# Editing an antibody against a CSD domain-containing protein

The target was a CSD domain-containing protein from Actinomycetota: MQGVVRSFDPDSGEGVVVRDTDRLDIVLAPDALNGSLFTSLRQGQRVNFDLDSEGRASRVRSGAEKDLGLPDQVQI

The starting antibody Fv, numbered sequentially along each chain, was: VH: QVQLVQSGAEVKKPGASVKVSCKAFGYTFTSHTIHWVRQAPGQGLEWVGWIIPLFGGTNYAQKFQGRVTMTRDTSISTAYMELSRLRSDDTAVYYCARKSDYHGGLAIWGQGTMVTVSS VL: DIQMTQSPSSVSASVGDRVTIACRASESIDSFLNWYQQRPGKAPQLLIYAASNLASGVPSRFSGSGSGTDFTLTINSLQPEDFATYYCQQDDVLPYTFGGGTKLEIK

In silico complex, binder last:
């Protein structure tokens, strides 16, 4: 699944991603960043993720423009 | 049988506070955001904000920033919205709602709580 | 904030009629528009999500279309239970915003 980080608290690891297709709010699992390259997320960041057994976002991975085949040459 | 059940109607004077509860049934409370929406009598719908029950994180519409506080108690699967410094134009039905498990849109709504602010 | 403009504000129609309701966003919201039905004294009910997808349990006489800024809700062959108020709502960006509503009345 792909989505955009709507909120993230770097102290607690709390957050929500919204799914690209329909804006479903998906709560980040407490372990969502475990084993990823991310130590934090920021609002507006694009991510790929799986749903866990409780419907939370887990296994968060890069969803940058390059994951979709679009180069990101500048910002962010 | 997912449902949201809200607390009963409230009558308040200007300057007071009100706290509305929203108890969740039939799902894992901590896995879904709770949205709050209000409707003044004879008027349209207005989004107030949301809470992430797992962590307690919130986002409020700018109009309510500084007057609204959303909290939850995960041990009883209940979300709360408190609105302070009430004015007569805060008279409205207040709804809690969540999106479905499968798609966007606010699919599941509480029955609403009428809050009347009058002198 | 994204302003949502509905038209008409009310419409009078008969059972069996086809009705269309328009919703316009002040800036592009892609396809992230929802439609709700509200009967008097009741909470809103989701009809359509992401512009054109029927929510669970919604009759097929309801349909939605549009993208960008211009959207429509169509009700084919009106039934007695369809006389209600209809709201569009964008969920592309926070804060979520609703249209002013369209009241559908029996002629």
């Amino acid at each position: 699944m792909q989505g955009v980080v709507r909120s993230f608290d770097p102290d607690s690891g709390e957050g929500v991603v919204v799914r690209d297709t329909d804006r479903l709010d998906i709560v980040l699992a407490p372990d969502a960043l475990n084993g990823s390259l991310f130590t934090s997320l920021r609002q507006g960041q694009r991510v790929n993720f799986d749903l866990d057994s409780e419907g939370r976002a887990s296994r968060v991975r890069s969803g940058a423009e390059k994951d979709l085949g679009l180069p990101d040459q500048v910002q962010i | 049988q997912v449902q949201l059940v809200q607390s009963g109607a409230e009558v308040k004077k200007p300057g007071a506070s009100v706290k509305v509860s929203c108890k969740a049934f039939g799902y894992t409370f901590t896995s879904h955001t709770i949205h709050w929406v209000r409707q003044a009598p004879g008027q349209g719908l207005e989004w107030v904000g949301w809470i992430i029950p797992l962590f307690g994180g919130t986002n409020y519409a700018q109009k309510f920033q500084g007057r609204v506080t959303m909290t939850r108690d995960t041990s009883i699967s209940t979300a709360y919205m408190e609105l302070s410094r009430l004015r007569s134009d805060d008279t409205a039905v207040y709804y809690c709602a969540r999106k479905s498990d499968y798609h966007g849109g606010l699919a599941i709504w509480g029955q609403g709580t009428m809050v009347t602010v009058s002198s | 904030d994204i302003q949502m403009t509905q038209s008409p504000s009310s419409v009078s129609a008969s059972v069996g009629d086809r009705v269309t309701i328009a919703c316009r966003a002040s800036e592009s919201i892609d396809s992230f528009l929802n439609w709700y039905q509200q009967r008097p004294g009741k909470a809103p009910q989701l009809l359509i999500y992401a512009a054109s997808n029927l929510a669970s349990g919604v009759p097929s006489r309801f349909s939605g279309s549009g993208s960008g800024t211009d959207f429509t809700l169509t009700i084919n062959s009106l039934q007695p239970e369809d006389f209600a108020t209809y709201y569009c709502q964008q969920d592309d960006v926070l804060p979520y915003t609703f249209g002013g509503g369209t009241k559908l009345e029996i002629k």

Every verdict on binding here comes from computation, as does every structure, and none was measured.

## H:Ser31 to Arg, H:Tyr102 to Asp, L:Asp91 to Gln

On the heavy chain, H:Ser31 hydrogen-bonded to Glu54 and Arg56 (target residues carry no prefix), and the H:Tyr102 backbone to Arg19. On the light chain, L:Asp91 lay against Arg23. The variant scored far below the starting design, which remained the reference, or best design so far. It had no reliable pose, though the new arginine may have repelled Arg56.

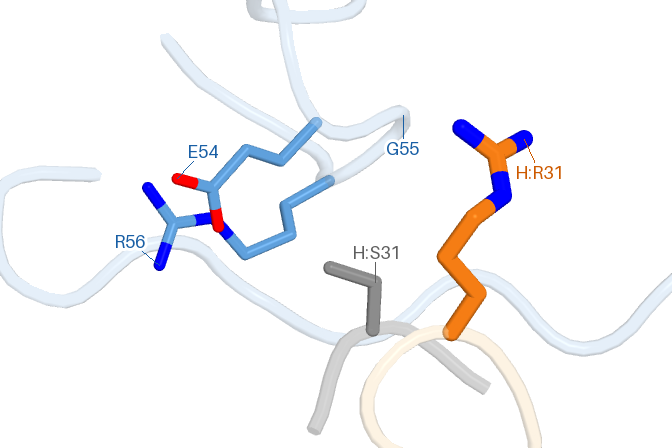
H:Ser31 to Arg near Glu54 and Arg56, with the old side chain gray, the new one orange and target residues blue. Throughout, dashed lines are the polar contacts of just the one model drawn; a bond that most other predictions lack is treated as absent in the text.

## H:Thr30 to Asp, H:Ser31 to Asn, L:Asp92 to Glu

Both heavy-chain residues hydrogen-bonded to Arg56, while L:Asp92 formed a salt bridge with Arg23. Computed binding went down. The new contacts were uncertain, but even conservative edits can misalign polar bonds.

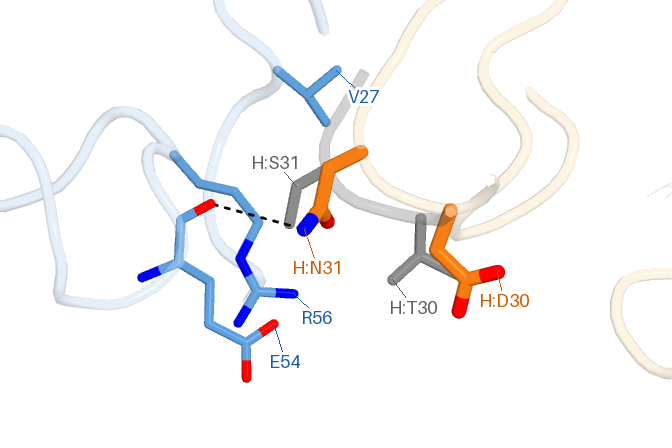
H:Thr30 to Asp and H:Ser31 to Asn beside Val27, Glu54 and Arg56.

## H:His35 to Met, H:Ile52 to Tyr, L:Phe32 to Trp

H:His35 hydrogen-bonded to Asp25, H:Ile52 rested on Gly15, Val16 and Val27, and L:Phe32 covered Asp20 through Arg23. These edits were predicted to be strongly deleterious, and no dependable pose emerged. Removing a partner of Asp25 while enlarging two packed side chains plausibly spoiled the fit.

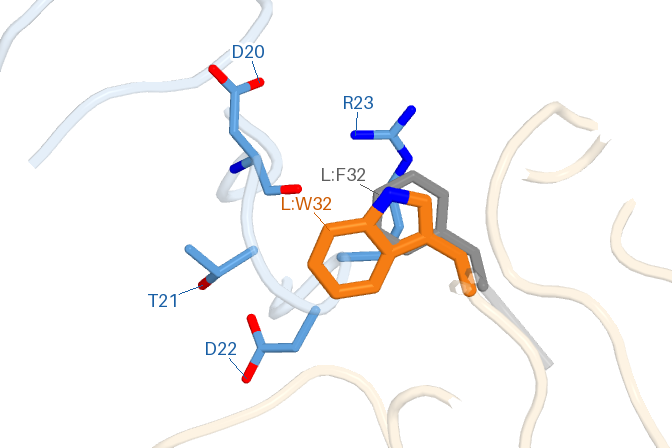
L:Phe32 to Trp by Asp20 through Arg23, overlaid on the reference pose.

## H:Thr28 to Trp, H:Thr30 to Met, H:His103 to Glu

H:Thr28 grazed Glu54 and Arg56, H:Thr30 hydrogen-bonded to Arg56, and H:His103 brushed Arg19, Asp22 and Leu24. Computed binding fell sharply, leaving the placement unclear. Methionine lacks threonine's hydroxyl, and glutamate may have been unwelcome near Asp22.

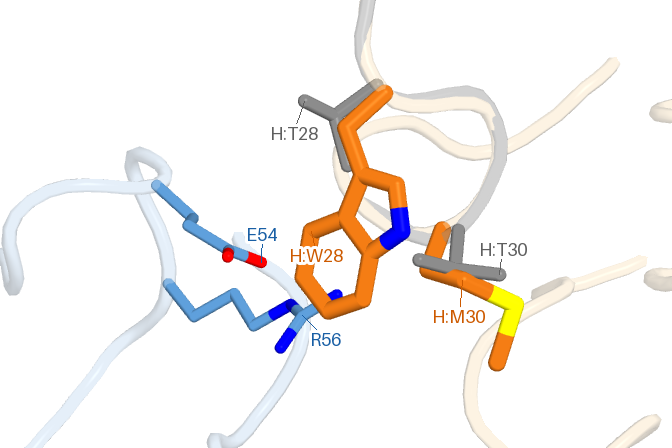
H:Thr28 to Trp and H:Thr30 to Met near Glu54 and Arg56, overlaid on the reference pose.

## H:Tyr102 to Asn, L:Phe32 to Tyr, L:Tyr49 to Pro

H:Tyr102 and L:Phe32 met the stretch from Arg19 to Arg23, where the framework residue L:Tyr49 skimmed Asp22. The variant scored far below the reference and could not be placed confidently. Proline may have distorted the framework.

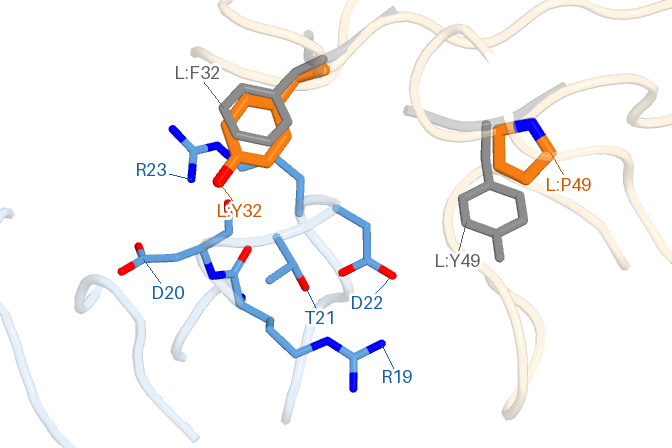
L:Phe32 to Tyr and L:Tyr49 to Pro by Arg19 through Arg23, overlaid on the reference pose.

## H:Ser31 to Arg, H:Gly57 to Asp, H:Gly104 to Thr

H:Ser31 bonded to Glu54 and Arg56, H:Gly57 grazed Glu14, and the H:Gly104 backbone bonded to Asp22. The combination was expected to hurt badly. Without a firm pose, possible causes include like charges near Arg56 and Glu14, or crowding where the glycines had been.

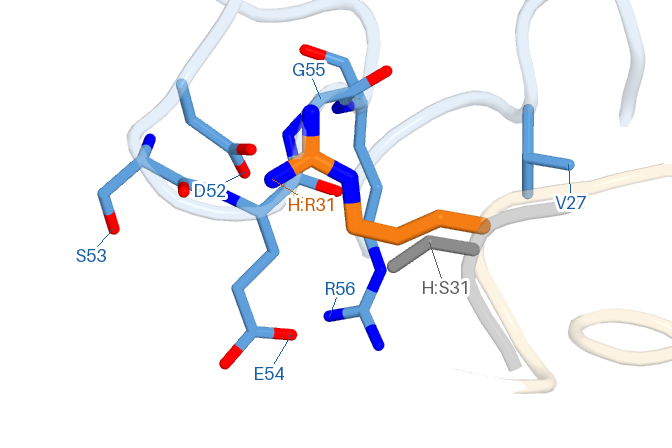
H:Ser31 to Arg near Val27, Glu54 and Arg56, overlaid on the reference pose.

## H:Tyr102 to Ser, L:Phe32 to Tyr, L:Leu94 to Phe

H:Tyr102 reached Arg19 through its backbone, L:Phe32 covered Asp20 through Arg23, and L:Leu94 leaned on Arg6. This variant scored above the reference and replaced it.

H:Ser102 kept the backbone bond and L:Phe94 stayed on Arg6. L:Tyr32 added a hydrogen bond to the Asp20 backbone, so a hydroxyl-bearing ring may suit that polar loop, although its contribution was not isolated. Elsewhere, L:Asp91 gained a backbone bond to Arg23, while bonds from H:Ser31 to Glu54 and L:Tyr96 to Asp25 disappeared.

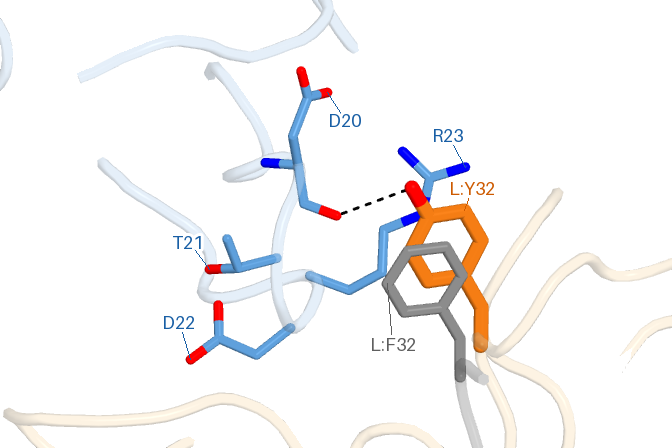
L:Phe32 to Tyr beside Asp20 through Arg23.

## H:Thr33 to Leu, H:His103 to Leu, L:Tyr96 to Ser

H:Thr33 hydrogen-bonded to Asp25, which L:Tyr96 now only grazed, and H:His103 brushed Arg19, Asp22 and Leu24. Computed binding dropped steeply. The pose was unresolved, but Asp25 may have needed its polar partner in this arrangement.

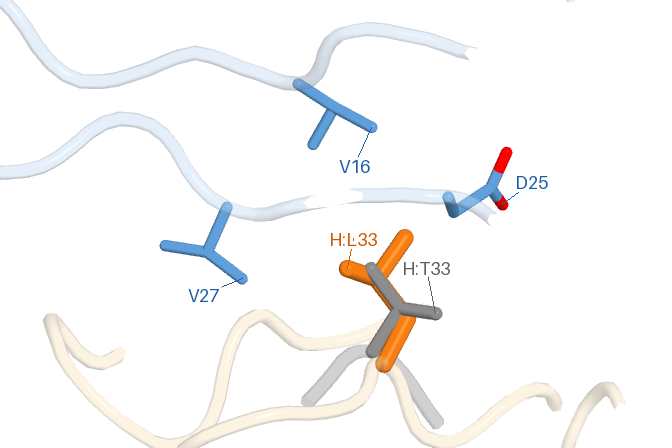
H:Thr33 to Leu among Val16, Asp25 and Val27.

## H:Ser31 to Tyr, H:Gly57 to Tyr, L:Asp91 to Leu

The old residues hydrogen-bonded to Arg56, Glu14 and Arg23 respectively, the latter two bonds using the binder's backbone. The edits were predicted to be highly deleterious, with no trustworthy pose. Two bulky rings may not have fitted, and leucine removed a negative charge beside Arg23.

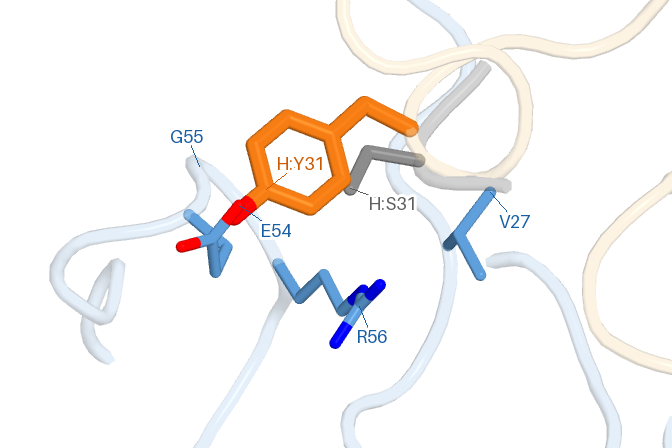
H:Ser31 to Tyr near Val27, Glu54 and Arg56, overlaid on the reference pose.

## H:Thr33 to Leu, H:Ile52 to Val, H:His103 to Leu

H:Thr33 held Asp25, H:Ile52 lay against Glu14 through Val16 and Val27, and H:His103 made only glancing contacts. The variant scored far below the reference. Its placement was uncertain, but it may have given up a hydrogen bond and some packing without compensation.

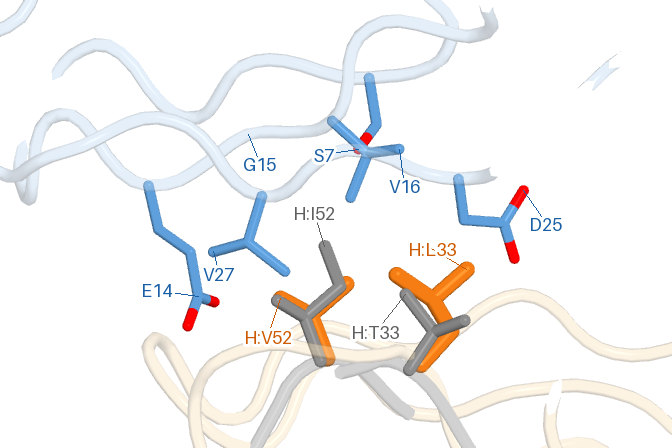
H:Thr33 to Leu and H:Ile52 to Val near Val16, Asp25 and Val27, overlaid on the reference pose.

## H:Thr33 to Leu, H:Ile52 to Val, L:Pro95 to Thr

H:Thr33 bonded to Asp25 and H:Ile52 covered the patch around Val16, whereas L:Pro95 had no lasting target contact. Computed binding went up greatly, making this the reference.

The pose shifted. H:Leu33 settled against Val16 and Asp25, H:Val52 only skimmed Ser7 and Val16, and L:Thr95 made no steady contact. H:Trp50 and H:Phe55 gained packing against Ser7, and H:Leu54 against Glu14, while the first heavy-chain loop lost hydrogen bonds to Glu54 and Arg56.

The previous variant shared both heavy-chain edits, so the difference lay in gaining L:Thr95, keeping H:His103, or both. Removing proline may have let the light-chain loop adapt to the new pose.

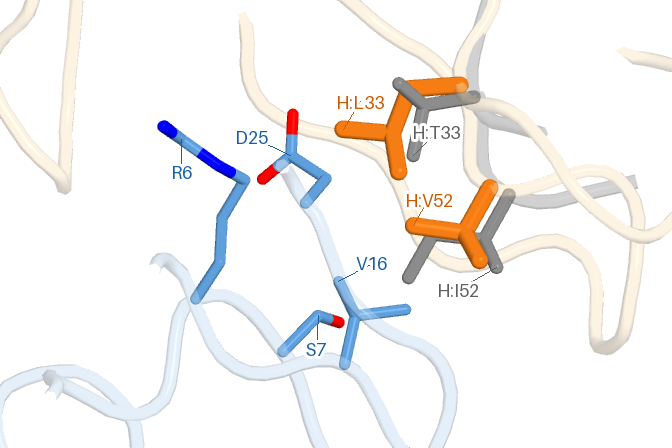
H:Thr33 to Leu and H:Ile52 to Val by Arg6, Ser7, Val16 and Asp25, with the old binder overlaid on the new pose.

## H:Phe55 to Lys, L:Phe94 to Pro, L:Tyr96 to Trp

H:Phe55 spread across Ser7, Phe8, Asp9, Glu14 and Gly15, L:Phe94 rested on Gln43, and L:Tyr96 grazed Arg6. The edits were expected to hurt severely and gave no clear pose. Despite nearby acids, lysine was probably a poor substitute for a broadly packed ring.

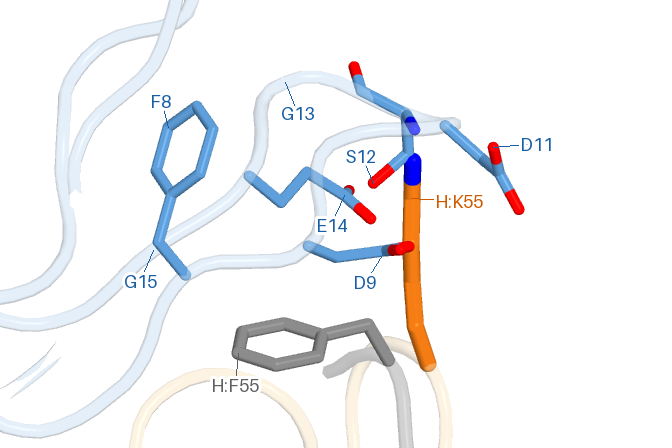
H:Phe55 to Lys near Phe8, Asp9 and Glu14, overlaid on the reference pose.

## H:Gly104 to Ser, L:Asp91 to Thr, L:Phe94 to Ala

H:Gly104 paired backbone to backbone with Asp22, L:Asp91 formed salt bridges with Arg6 and Arg23, and L:Phe94 touched Gln43. Computed binding plunged. New contacts could not be assigned, but lost charge pairing and ring packing are plausible causes.

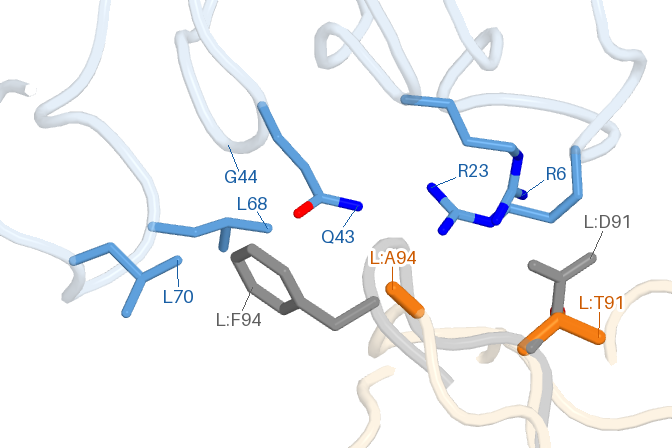
L:Asp91 to Thr and L:Phe94 to Ala near Arg6, Arg23 and Gln43, overlaid on the reference pose.

## H:Ser102 to Asp, H:His103 to Phe, L:Phe94 to Leu

Both heavy-chain residues brushed Asp22 and Leu24, while L:Phe94 lay on Gln43. The variant scored far below the reference, without a settled pose. The new aspartate may have repelled Asp22, and leucine may have covered Gln43 less well.

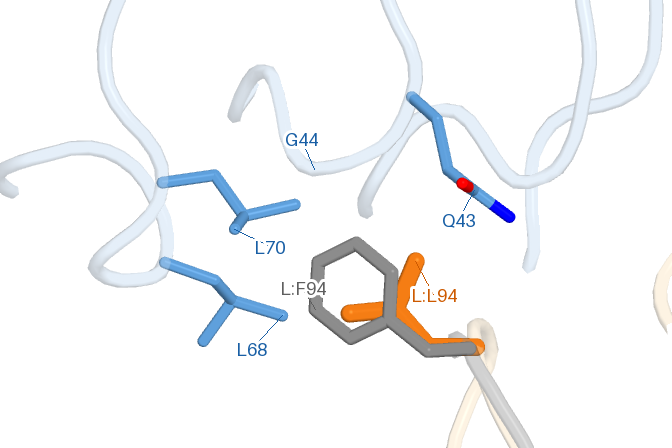
L:Phe94 to Leu by Gln43 and Gly44, overlaid on the reference pose.

## H:His103 to Leu, H:Ala107 to Tyr, L:Tyr96 to Ser

H:His103 lightly touched Asp22 and Leu24, L:Tyr96 grazed Arg6, and H:Ala107 had no stable contact. The edits were predicted to be beneficial and joined the reference.

H:Leu103 only skimmed Leu24, and neither H:Tyr107 nor L:Ser96 steadily met the target. L:Val93 gained packing against Val5, but H:Lys99 lost its packing against Asp25, and L:Asp91 its packing and salt bridge with Arg23. These contacts do not explain the gain. H:Leu103 and L:Ser96 had both appeared in poorly scoring variants, so the surrounding sequence probably mattered.

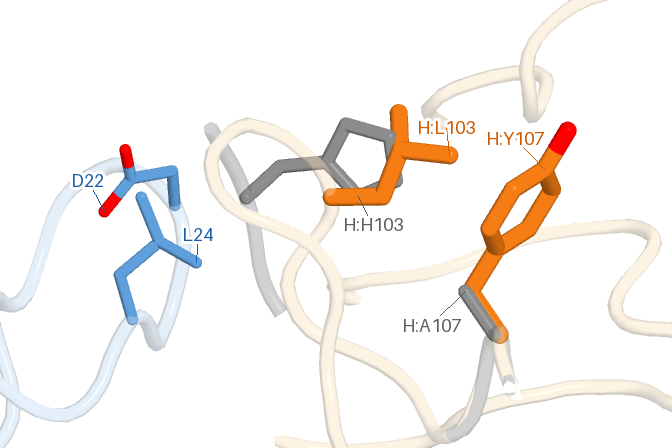
H:His103 to Leu and H:Ala107 to Tyr, shown with Asp22 and Leu24.

## H:Lys99 to His, L:Asp92 to Glu, L:Val93 to Phe

H:Lys99 formed a salt bridge with Asp25 and bonded to the Arg23 backbone, though it sat near the like-charged Arg6. The L:Asp92 backbone bonded to Arg6, and L:Val93 nestled among Val4, Val5, Arg6 and Val18, its backbone bonding to Gln43. Computed binding went down markedly.

H:His99 lay against Leu24 and Asp25 and bonded to the latter's backbone, without the salt bridge. L:Glu92 merely grazed Arg6, while L:Phe93 took up a backbone bond to it and leaned on Val4 and Arg23. Losing the charge pair and valine's snug fit likely outweighed these additions.

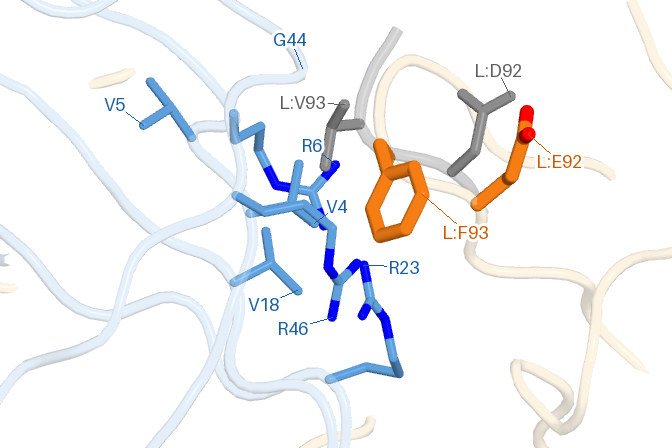
L:Val93 to Phe and L:Asp92 to Glu near Val4, Arg6, Val18 and Arg23.

## What this target wants

The best design scored far above the start. It carried H:Leu33, H:Val52, H:Ser102, H:Leu103, H:Tyr107, L:Tyr32, L:Phe94, L:Thr95 and L:Ser96.

Its sequence was: VH: QVQLVQSGAEVKKPGASVKVSCKAFGYTFTSHLIHWVRQAPGQGLEWVGWIVPLFGGTNYAQKFQGRVTMTRDTSISTAYMELSRLRSDDTAVYYCARKSDSLGGLYIWGQGTMVTVSS VL: DIQMTQSPSSVSASVGDRVTIACRASESIDSYLNWYQQRPGKAPQLLIYAASNLASGVPSRFSGSGSGTDFTLTINSLQPEDFATYYCQQDDVFTSTFGGGTKLEIK

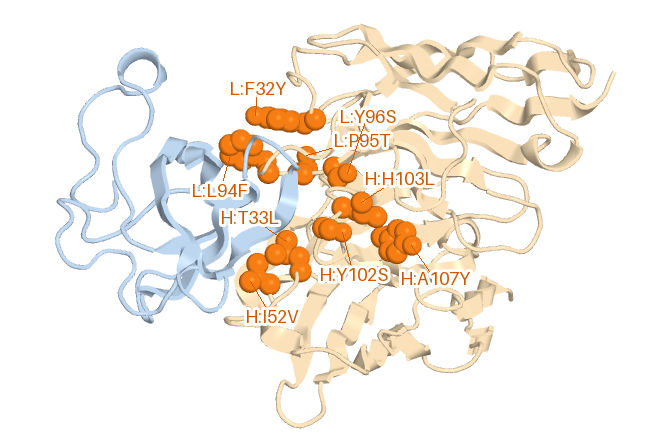
The final complex, with the target pale blue, the binder pale orange and the changed side chains as orange spheres.

The predictions favor hydrophobic side chains over the target's strands: H:Leu33 at Val16, aromatic H:Trp50 and H:Phe55 around Ser7, and compact L:Val93 by Val4 and Val18. Rings also appear to suit L:32, against Arg23, and L:94, against Gln43 and Gly44.

They also favor complementary charges, with H:Lys99 at Asp25 and L:Asp91 at Arg6, supported by backbone bonds from H:Gly104 to Asp22 and L:Asp92 to Arg6.

They disfavor removing those charges, giving H:Gly104 a side chain, enlarging L:Val93, placing aspartate at H:102, or losing the rings at H:55 and L:94. Because edits came in groups, each preference is an inference, and an edit from a poorly scoring variant may still suit a different combination.